# Reading a minibinder's interface with a DUF465 protein

## The target and its site

Our target was a DUF465 domain-containing protein from an Acidimicrobiia bacterium, and the sequence used may represent just one domain of it. The site was a largely helical surface, where many acidic side chains lay among a few hydrophobic ones.

Here is the target sequence: MGRREQQLLAINDRLAGISEDERLLAEELSFHRSLADDAARDAAVYDDPIERENAAMTAGDVRRAERRLGKLADKRQKLETKRARLLEKLV

And here is the starting design, a minibinder of 89 residues: SSLLFRFVKSGFRNVIRIARKIPEMKEEFAELFDKLEEAAEDEDIEELYERIKELTEKLQESNASEPLKKRAKNLEELAKEALEEEEAQ

Nothing was measured in a lab: every structure and every outcome here was a computational prediction.

Let us walk across the starting interface. The binder met the target with helices 1 and 4. Early in helix 1, its L3, R6, F7 and S10 faced the target's E27, E28 and F31. Further along, its N14, R17, I18 and K21 faced the target's E53, N54, M57 and D61. From helix 4, the binder's P67 and R71 reached a patch formed by the target's D42, Y46 and E51, while its L78 lay against the target's F31.

Each variant carried a single substitution in the binder and was compared with the best design up to that point, which I will call the reference. As we go, try to guess each outcome from what the old residue was doing.

## Helix 1 against the target's helical face

We begin with G11S, which put a small polar side chain into helix 1, at a glycine that only grazed the target's F31. Under this substitution, the interface was predicted to become far weaker, and the starting design remained the reference. The variant could not be placed reliably on the target, so there were no new contacts to inspect. Glycine lets neighbouring helices approach closely, and there may have been too little room here even for serine.

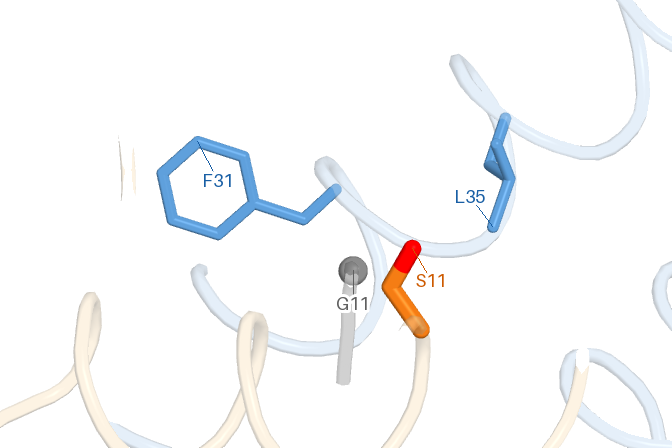
G11S is shown beside the target's F31 and L35, with the old residue in gray, the new side chain in orange and the target's residues in blue. The close-ups each come from a single predicted structure, whose polar contacts are dashed; some don't hold up in repeat predictions, and the text doesn't count them.

R17V replaced a helix 1 arginine that rested against the target's M57 and formed a salt bridge with its D61, but also lay near the like charge of its R64. The substitution likely disfavored complex formation, by a wide margin, and was set aside. No dependable bound arrangement emerged. Valine is short, uncharged and less comfortable in a helix, so losing the arginine's reach probably cost more than any relief from repulsion could repay.

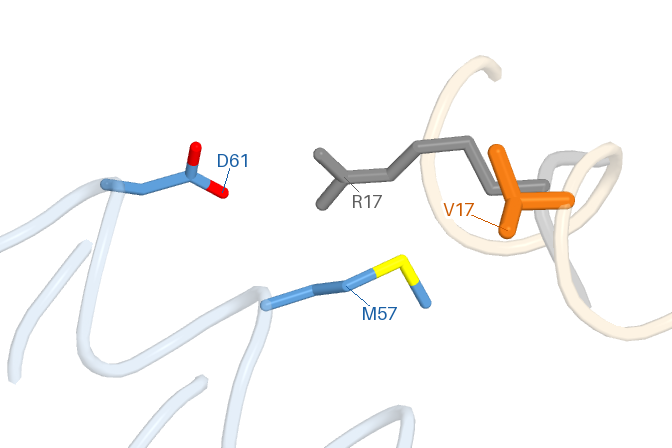
R17V is shown with the target's M57 and D61, the variant overlaid on the earlier design's pose.

Nearer the start of the helix, R6Q exchanged an arginine, salt-bridged to the target's E28, for a neutral glutamine. This was expected to lower affinity for the target sharply, and the reference stood. The variant's position on the target was uncertain. Glutamine can offer hydrogen bonds but no positive charge, which suggests that the charge itself mattered at this acidic spot.

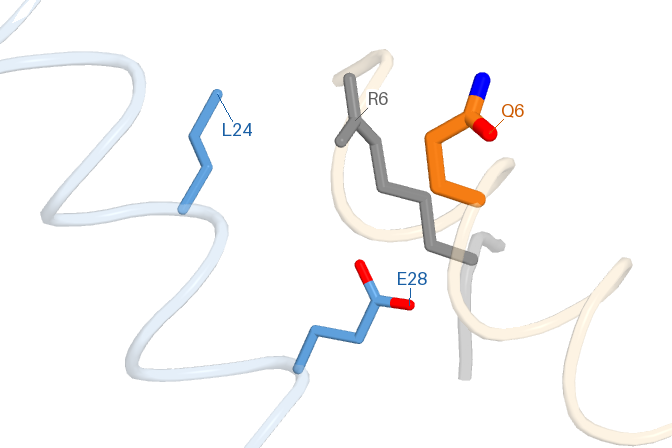
R6Q is shown with the target's L24 and E28.

Next door, F7E put a glutamate in place of a phenylalanine that lay against the target's E27 and F31. The modelled interface became much weaker, and the phenylalanine stayed. Again there was no trustworthy complex to examine. A plausible reading is that the substitution both removed a hydrophobic partner for the target's F31 and brought a negative charge close to its E27 and E28.

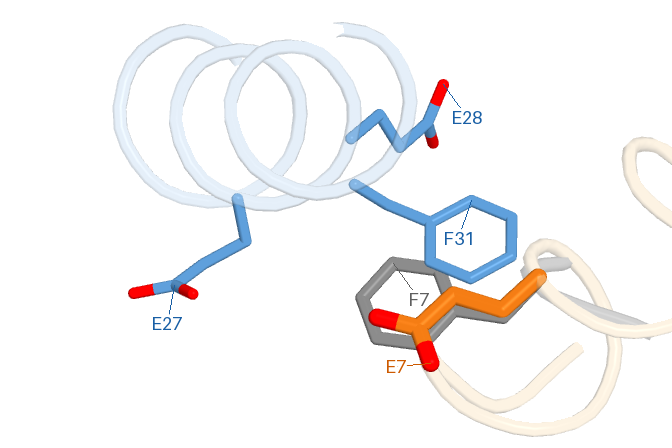
F7E is shown with the target's E27, E28 and F31, the variant superimposed on the earlier design's pose.

## Helix 4, facing the target's D42 and F31

Now let us cross to helix 4. K70R swapped one positive side chain for another, at a lysine that made only glancing contact with the target's D42. The substitution likely favored complex formation, and strongly, so this variant became the reference. The new arginine formed a salt bridge with D42, and over in helix 1 the binder's K21 gained a contact with the target's M57. Arginine's broad guanidinium group may have engaged the carboxylate more readily than lysine did, at least in the design as it then stood.

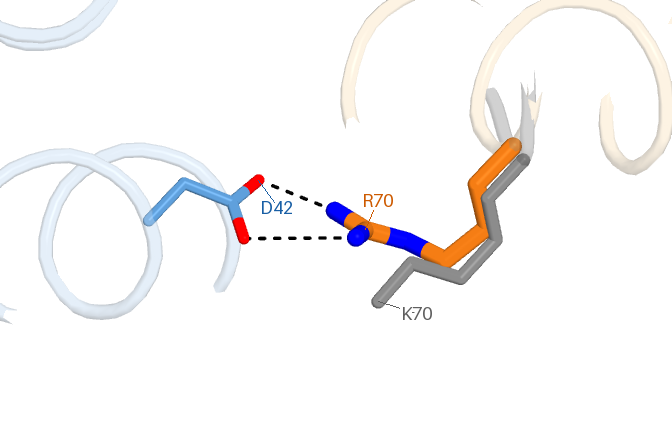
K70R is shown with the target's D42.

Further along helix 4, L78H introduced a histidine where a leucine had leaned on the target's F31. It was expected to lower affinity greatly, and it was not carried forward. The prediction settled on no clear way of binding. Histidine is more polar than leucine and differently shaped, so it probably made a poor cover for that aromatic ring.

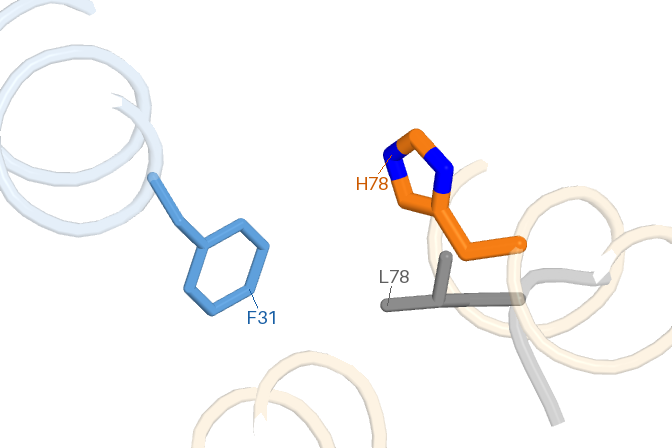
L78H is shown with the target's F31.

## In and around the middle of helix 1

F12L put a smaller hydrophobic side chain at a helix 1 position whose phenylalanine had no consistent contact with the target. Under this substitution, the interface was predicted to become stronger, and L12 joined R70 in the reference. The leucine had no consistent target contact either, so the contacts did not explain the gain. An indirect effect on how helix 1 sat within the binder is one possibility.

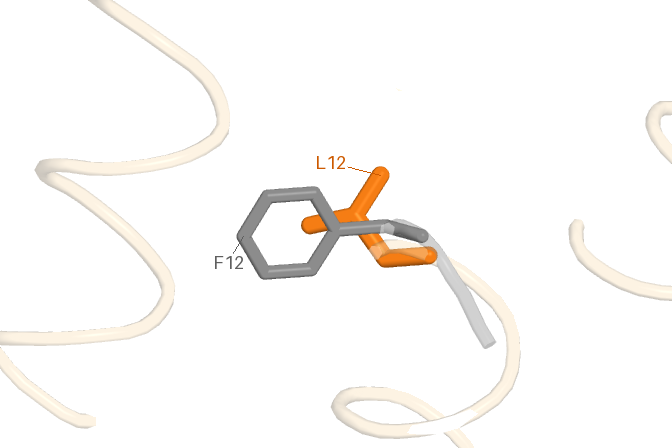
F12L is shown on its own, with no target residue near enough to draw.

R13Y placed a tyrosine at the following position, where in this reference an arginine formed a salt bridge with the target's D61. It likely left complex formation about unchanged, so the reference was kept. The tyrosine found no lasting partner on the target, and the binder's I18 lost its contact with the target's I50. Apparently this salt bridge added little, perhaps because the binder's R17 could also pair with D61.

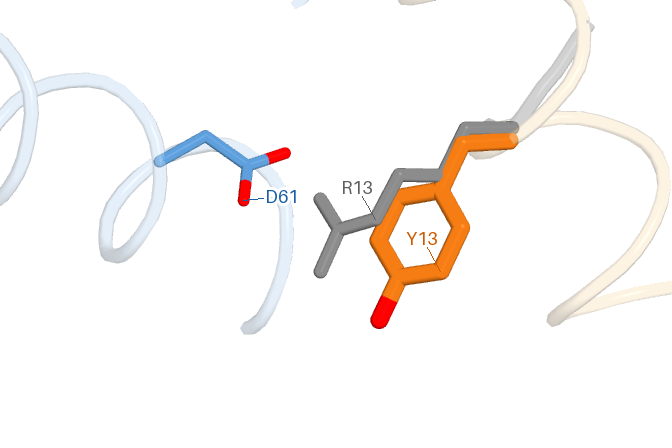
R13Y is shown with the target's D61.

L59I takes us briefly to helix 3, where a leucine without any regular target contact was changed to its isomer. Affinity was expected to remain intact, and the substitution was not adopted. The isoleucine likewise stayed out of the interface, and the binder presumably accommodated it without much altering its binding face.

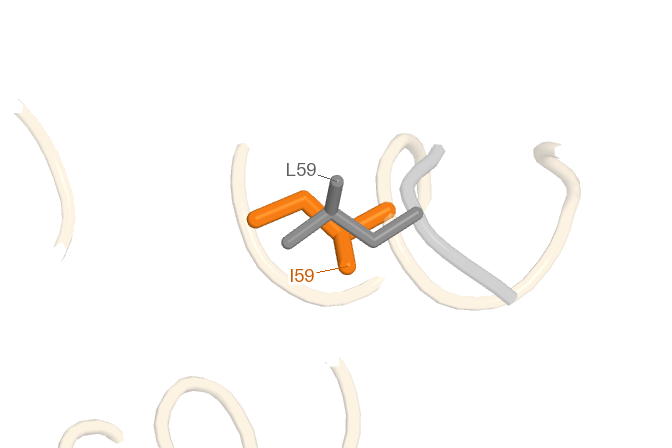
L59I is shown alone, as no target residue lies close enough to include.

Back in helix 1, R13K kept the positive charge of the arginine that paired with the target's D61, but carried it on a lysine. The predicted interface became neither stronger nor weaker, and the reference held. The lysine only brushed D61, while the binder's R6 gained a packing contact with the target's E28. As with tyrosine, the design seemed able to spare a firm salt bridge here.

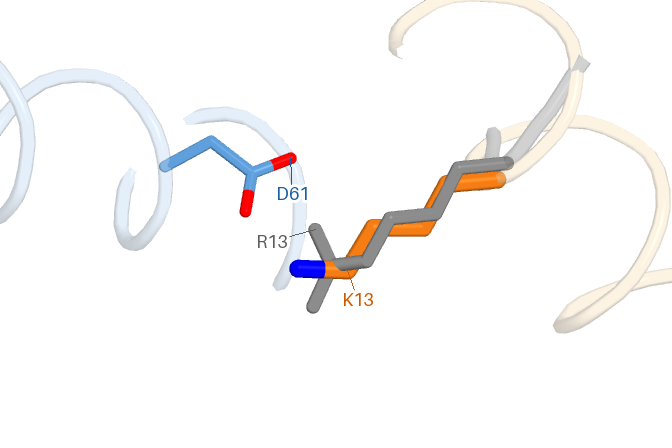
R13K is shown with the target's D61.

One helical turn earlier, S10I replaced a small polar serine, which touched the target's F31, with a bulkier hydrophobic isoleucine. This likely favored complex formation, and the variant became the reference, now carrying I10, L12 and R70. The isoleucine nestled against the target's E28, F31 and H32, and the binder's loop residue S65 gained a hydrogen bond to the target's E51. I would infer that the larger side chain filled space beside F31 that serine had left open.

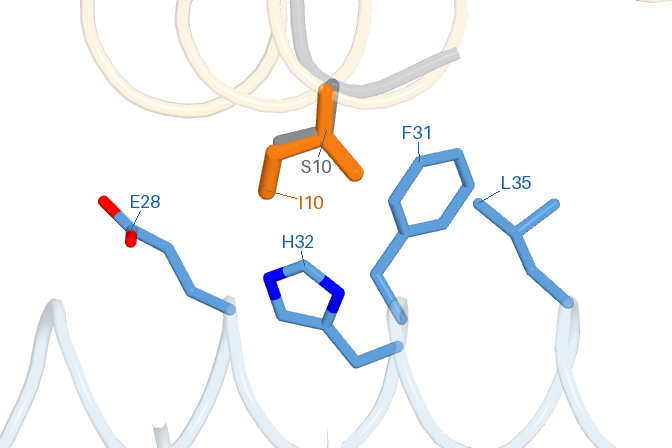
S10I is shown with the target's E28, F31, H32 and L35.

R13N put a short, neutral asparagine in place of the arginine, which still paired with the target's D61 and now also sat near its positively charged R64. The substitution was expected to leave affinity much as it was, and the arginine was retained. The asparagine made no persistent target contact. Elsewhere, the binder's N14 picked up the target's L35, and its I18 lost touch with the target's M57. With aromatic, basic and amide replacements all tolerated, position 13 appeared to contribute little on balance.

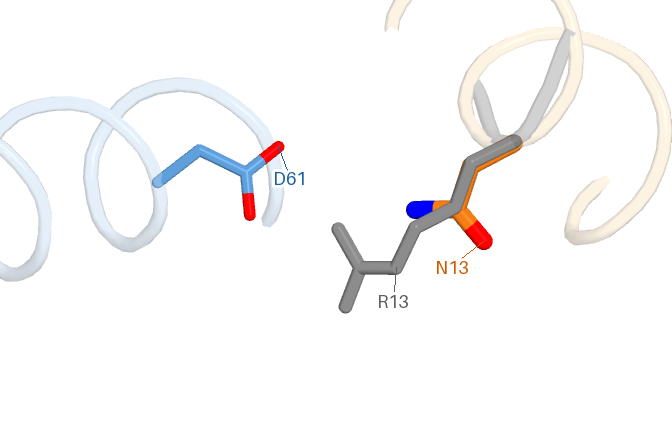
R13N is shown with the target's D61.

## Contacts along helices 1 and 4

I18V trimmed a helix 1 isoleucine that lay against the target's I50, N54 and M57. The computed interface stayed about equally strong, and the reference did not change. Of those partners the valine kept only N54, and the hydrogen bond from the binder's S65 to the target's E51 disappeared. The lost contacts were probably not bearing much of the load.

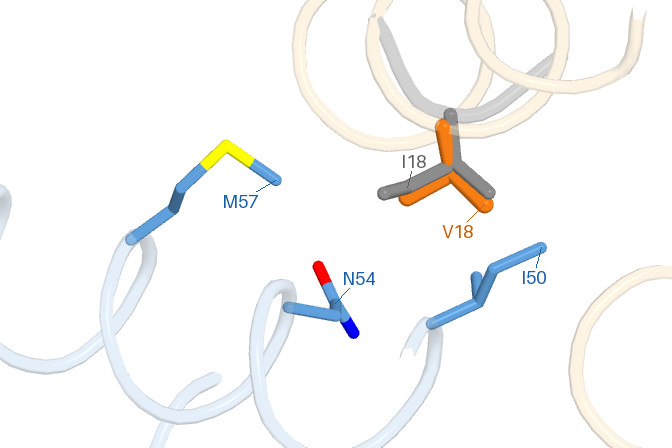
I18V is shown with the target's I50, N54 and M57.

A turn further on, K21R changed a lysine that both rested on the target's E53 and formed a salt bridge with it. Complex formation was likely unaffected, and the lysine stayed. The arginine reproduced both interactions, suggesting that either long, positive side chain could do this job.

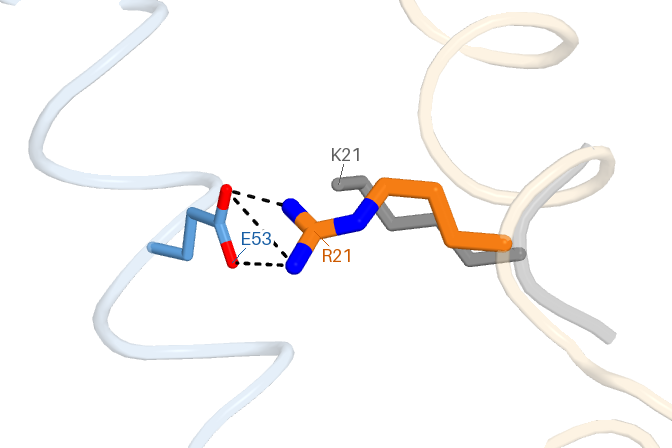
K21R is shown with the target's E53.

In helix 4, R70K restored the original lysine in place of the arginine that bridged to the target's D42. This was expected to leave affinity essentially intact, and the reference kept its arginine. The lysine had no stable contact with the target. Notice the contrast with the large predicted gain from the opposite substitution earlier. With L12 and I10 now present, the interface may have depended less on this salt bridge, although no variant separated their roles in that tolerance.

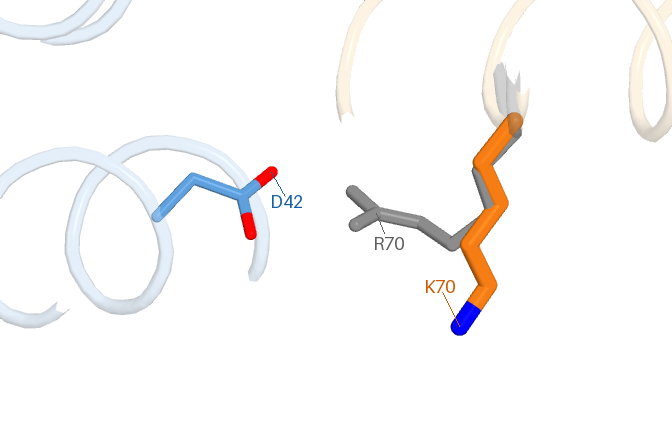
R70K is shown with the target's D42.

F7I put a branched aliphatic side chain into helix 1, in place of the phenylalanine ring that contacted the target's E27 and F31. The interface was predicted to be neither stronger nor weaker, so the reference remained. The isoleucine lay against the target's E28 and F31, while the binder's L3 gained contact with the target's L24, and its N14 with the target's L35. Set beside F7E, this suggests that hydrophobic character mattered more than aromaticity, bearing in mind that the two were tried on different references.

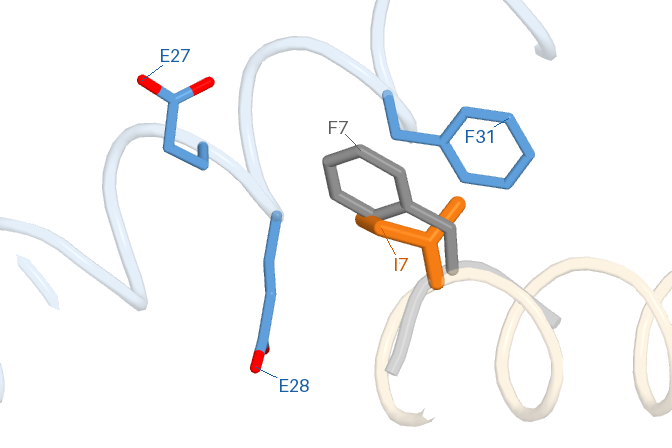
F7I is shown with the target's E27, E28 and F31.

I18L moved the branch point of the helix 1 side chain that touched the target's I50, N54 and M57. It likely made little difference to complex formation and was not taken up. The leucine kept N54 and M57 but lost I50, and the binder's S65 again gave up its hydrogen bond to the target's E51. Together with the valine result, this pointed to a position that accepted several aliphatic shapes.

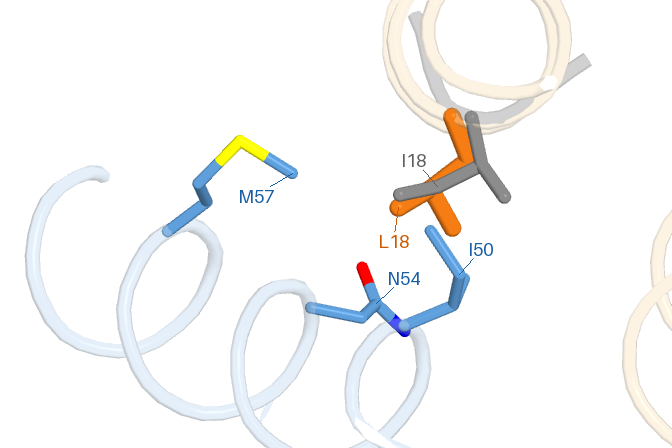
I18L is shown with the target's I50, N54 and M57.

## The interface as a whole

The best design of the series combined S10I, F12L and K70R. It ranked far above the starting design, and its interface was predicted with confidence.

Here is its sequence: SSLLFRFVKIGLRNVIRIARKIPEMKEEFAELFDKLEEAAEDEDIEELYERIKELTEKLQESNASEPLKRRAKNLEELAKEALEEEEAQ

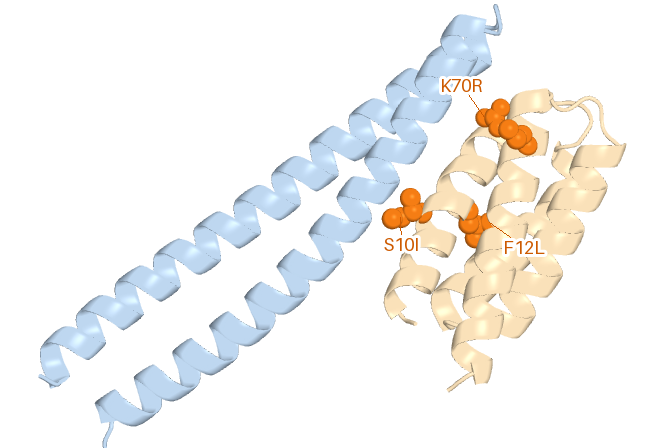
The whole final complex is shown with the target in pale blue, the binder in pale orange and the side chains that differ from the start as orange spheres.

So what did this target want from a binder? First, the predictions favored hydrophobic cover around the target's F31, supplied by phenylalanine or isoleucine at binder position 7, isoleucine at 10 and leucine at 78, with glycine kept at 11. They also preferred leucine to phenylalanine at 12, for reasons the contacts did not reveal.

Second, they favored long, positive side chains opposite the target's acids, especially the binder's R6 facing E28 and its R17 facing D61 and lying along M57. Arginine at binder position 70, opposite the target's D42, helped greatly in the starting design but was dispensable later. Lysine and arginine served equally at binder position 21, position 18 accepted each aliphatic residue tried, and position 13 was permissive. The binder's P67 and R71 contacted the patch around the target's D42 and E51, but their importance was never tested.

As for what to avoid, the predictions argued against charged or polar replacements at binder positions 7 and 78, against even a serine at 11, and against trading away the arginines at 6 and 17 for neutral residues. The binder they favored fitted nonpolar side chains closely around the target's F31 and met the surrounding acids with positive charge.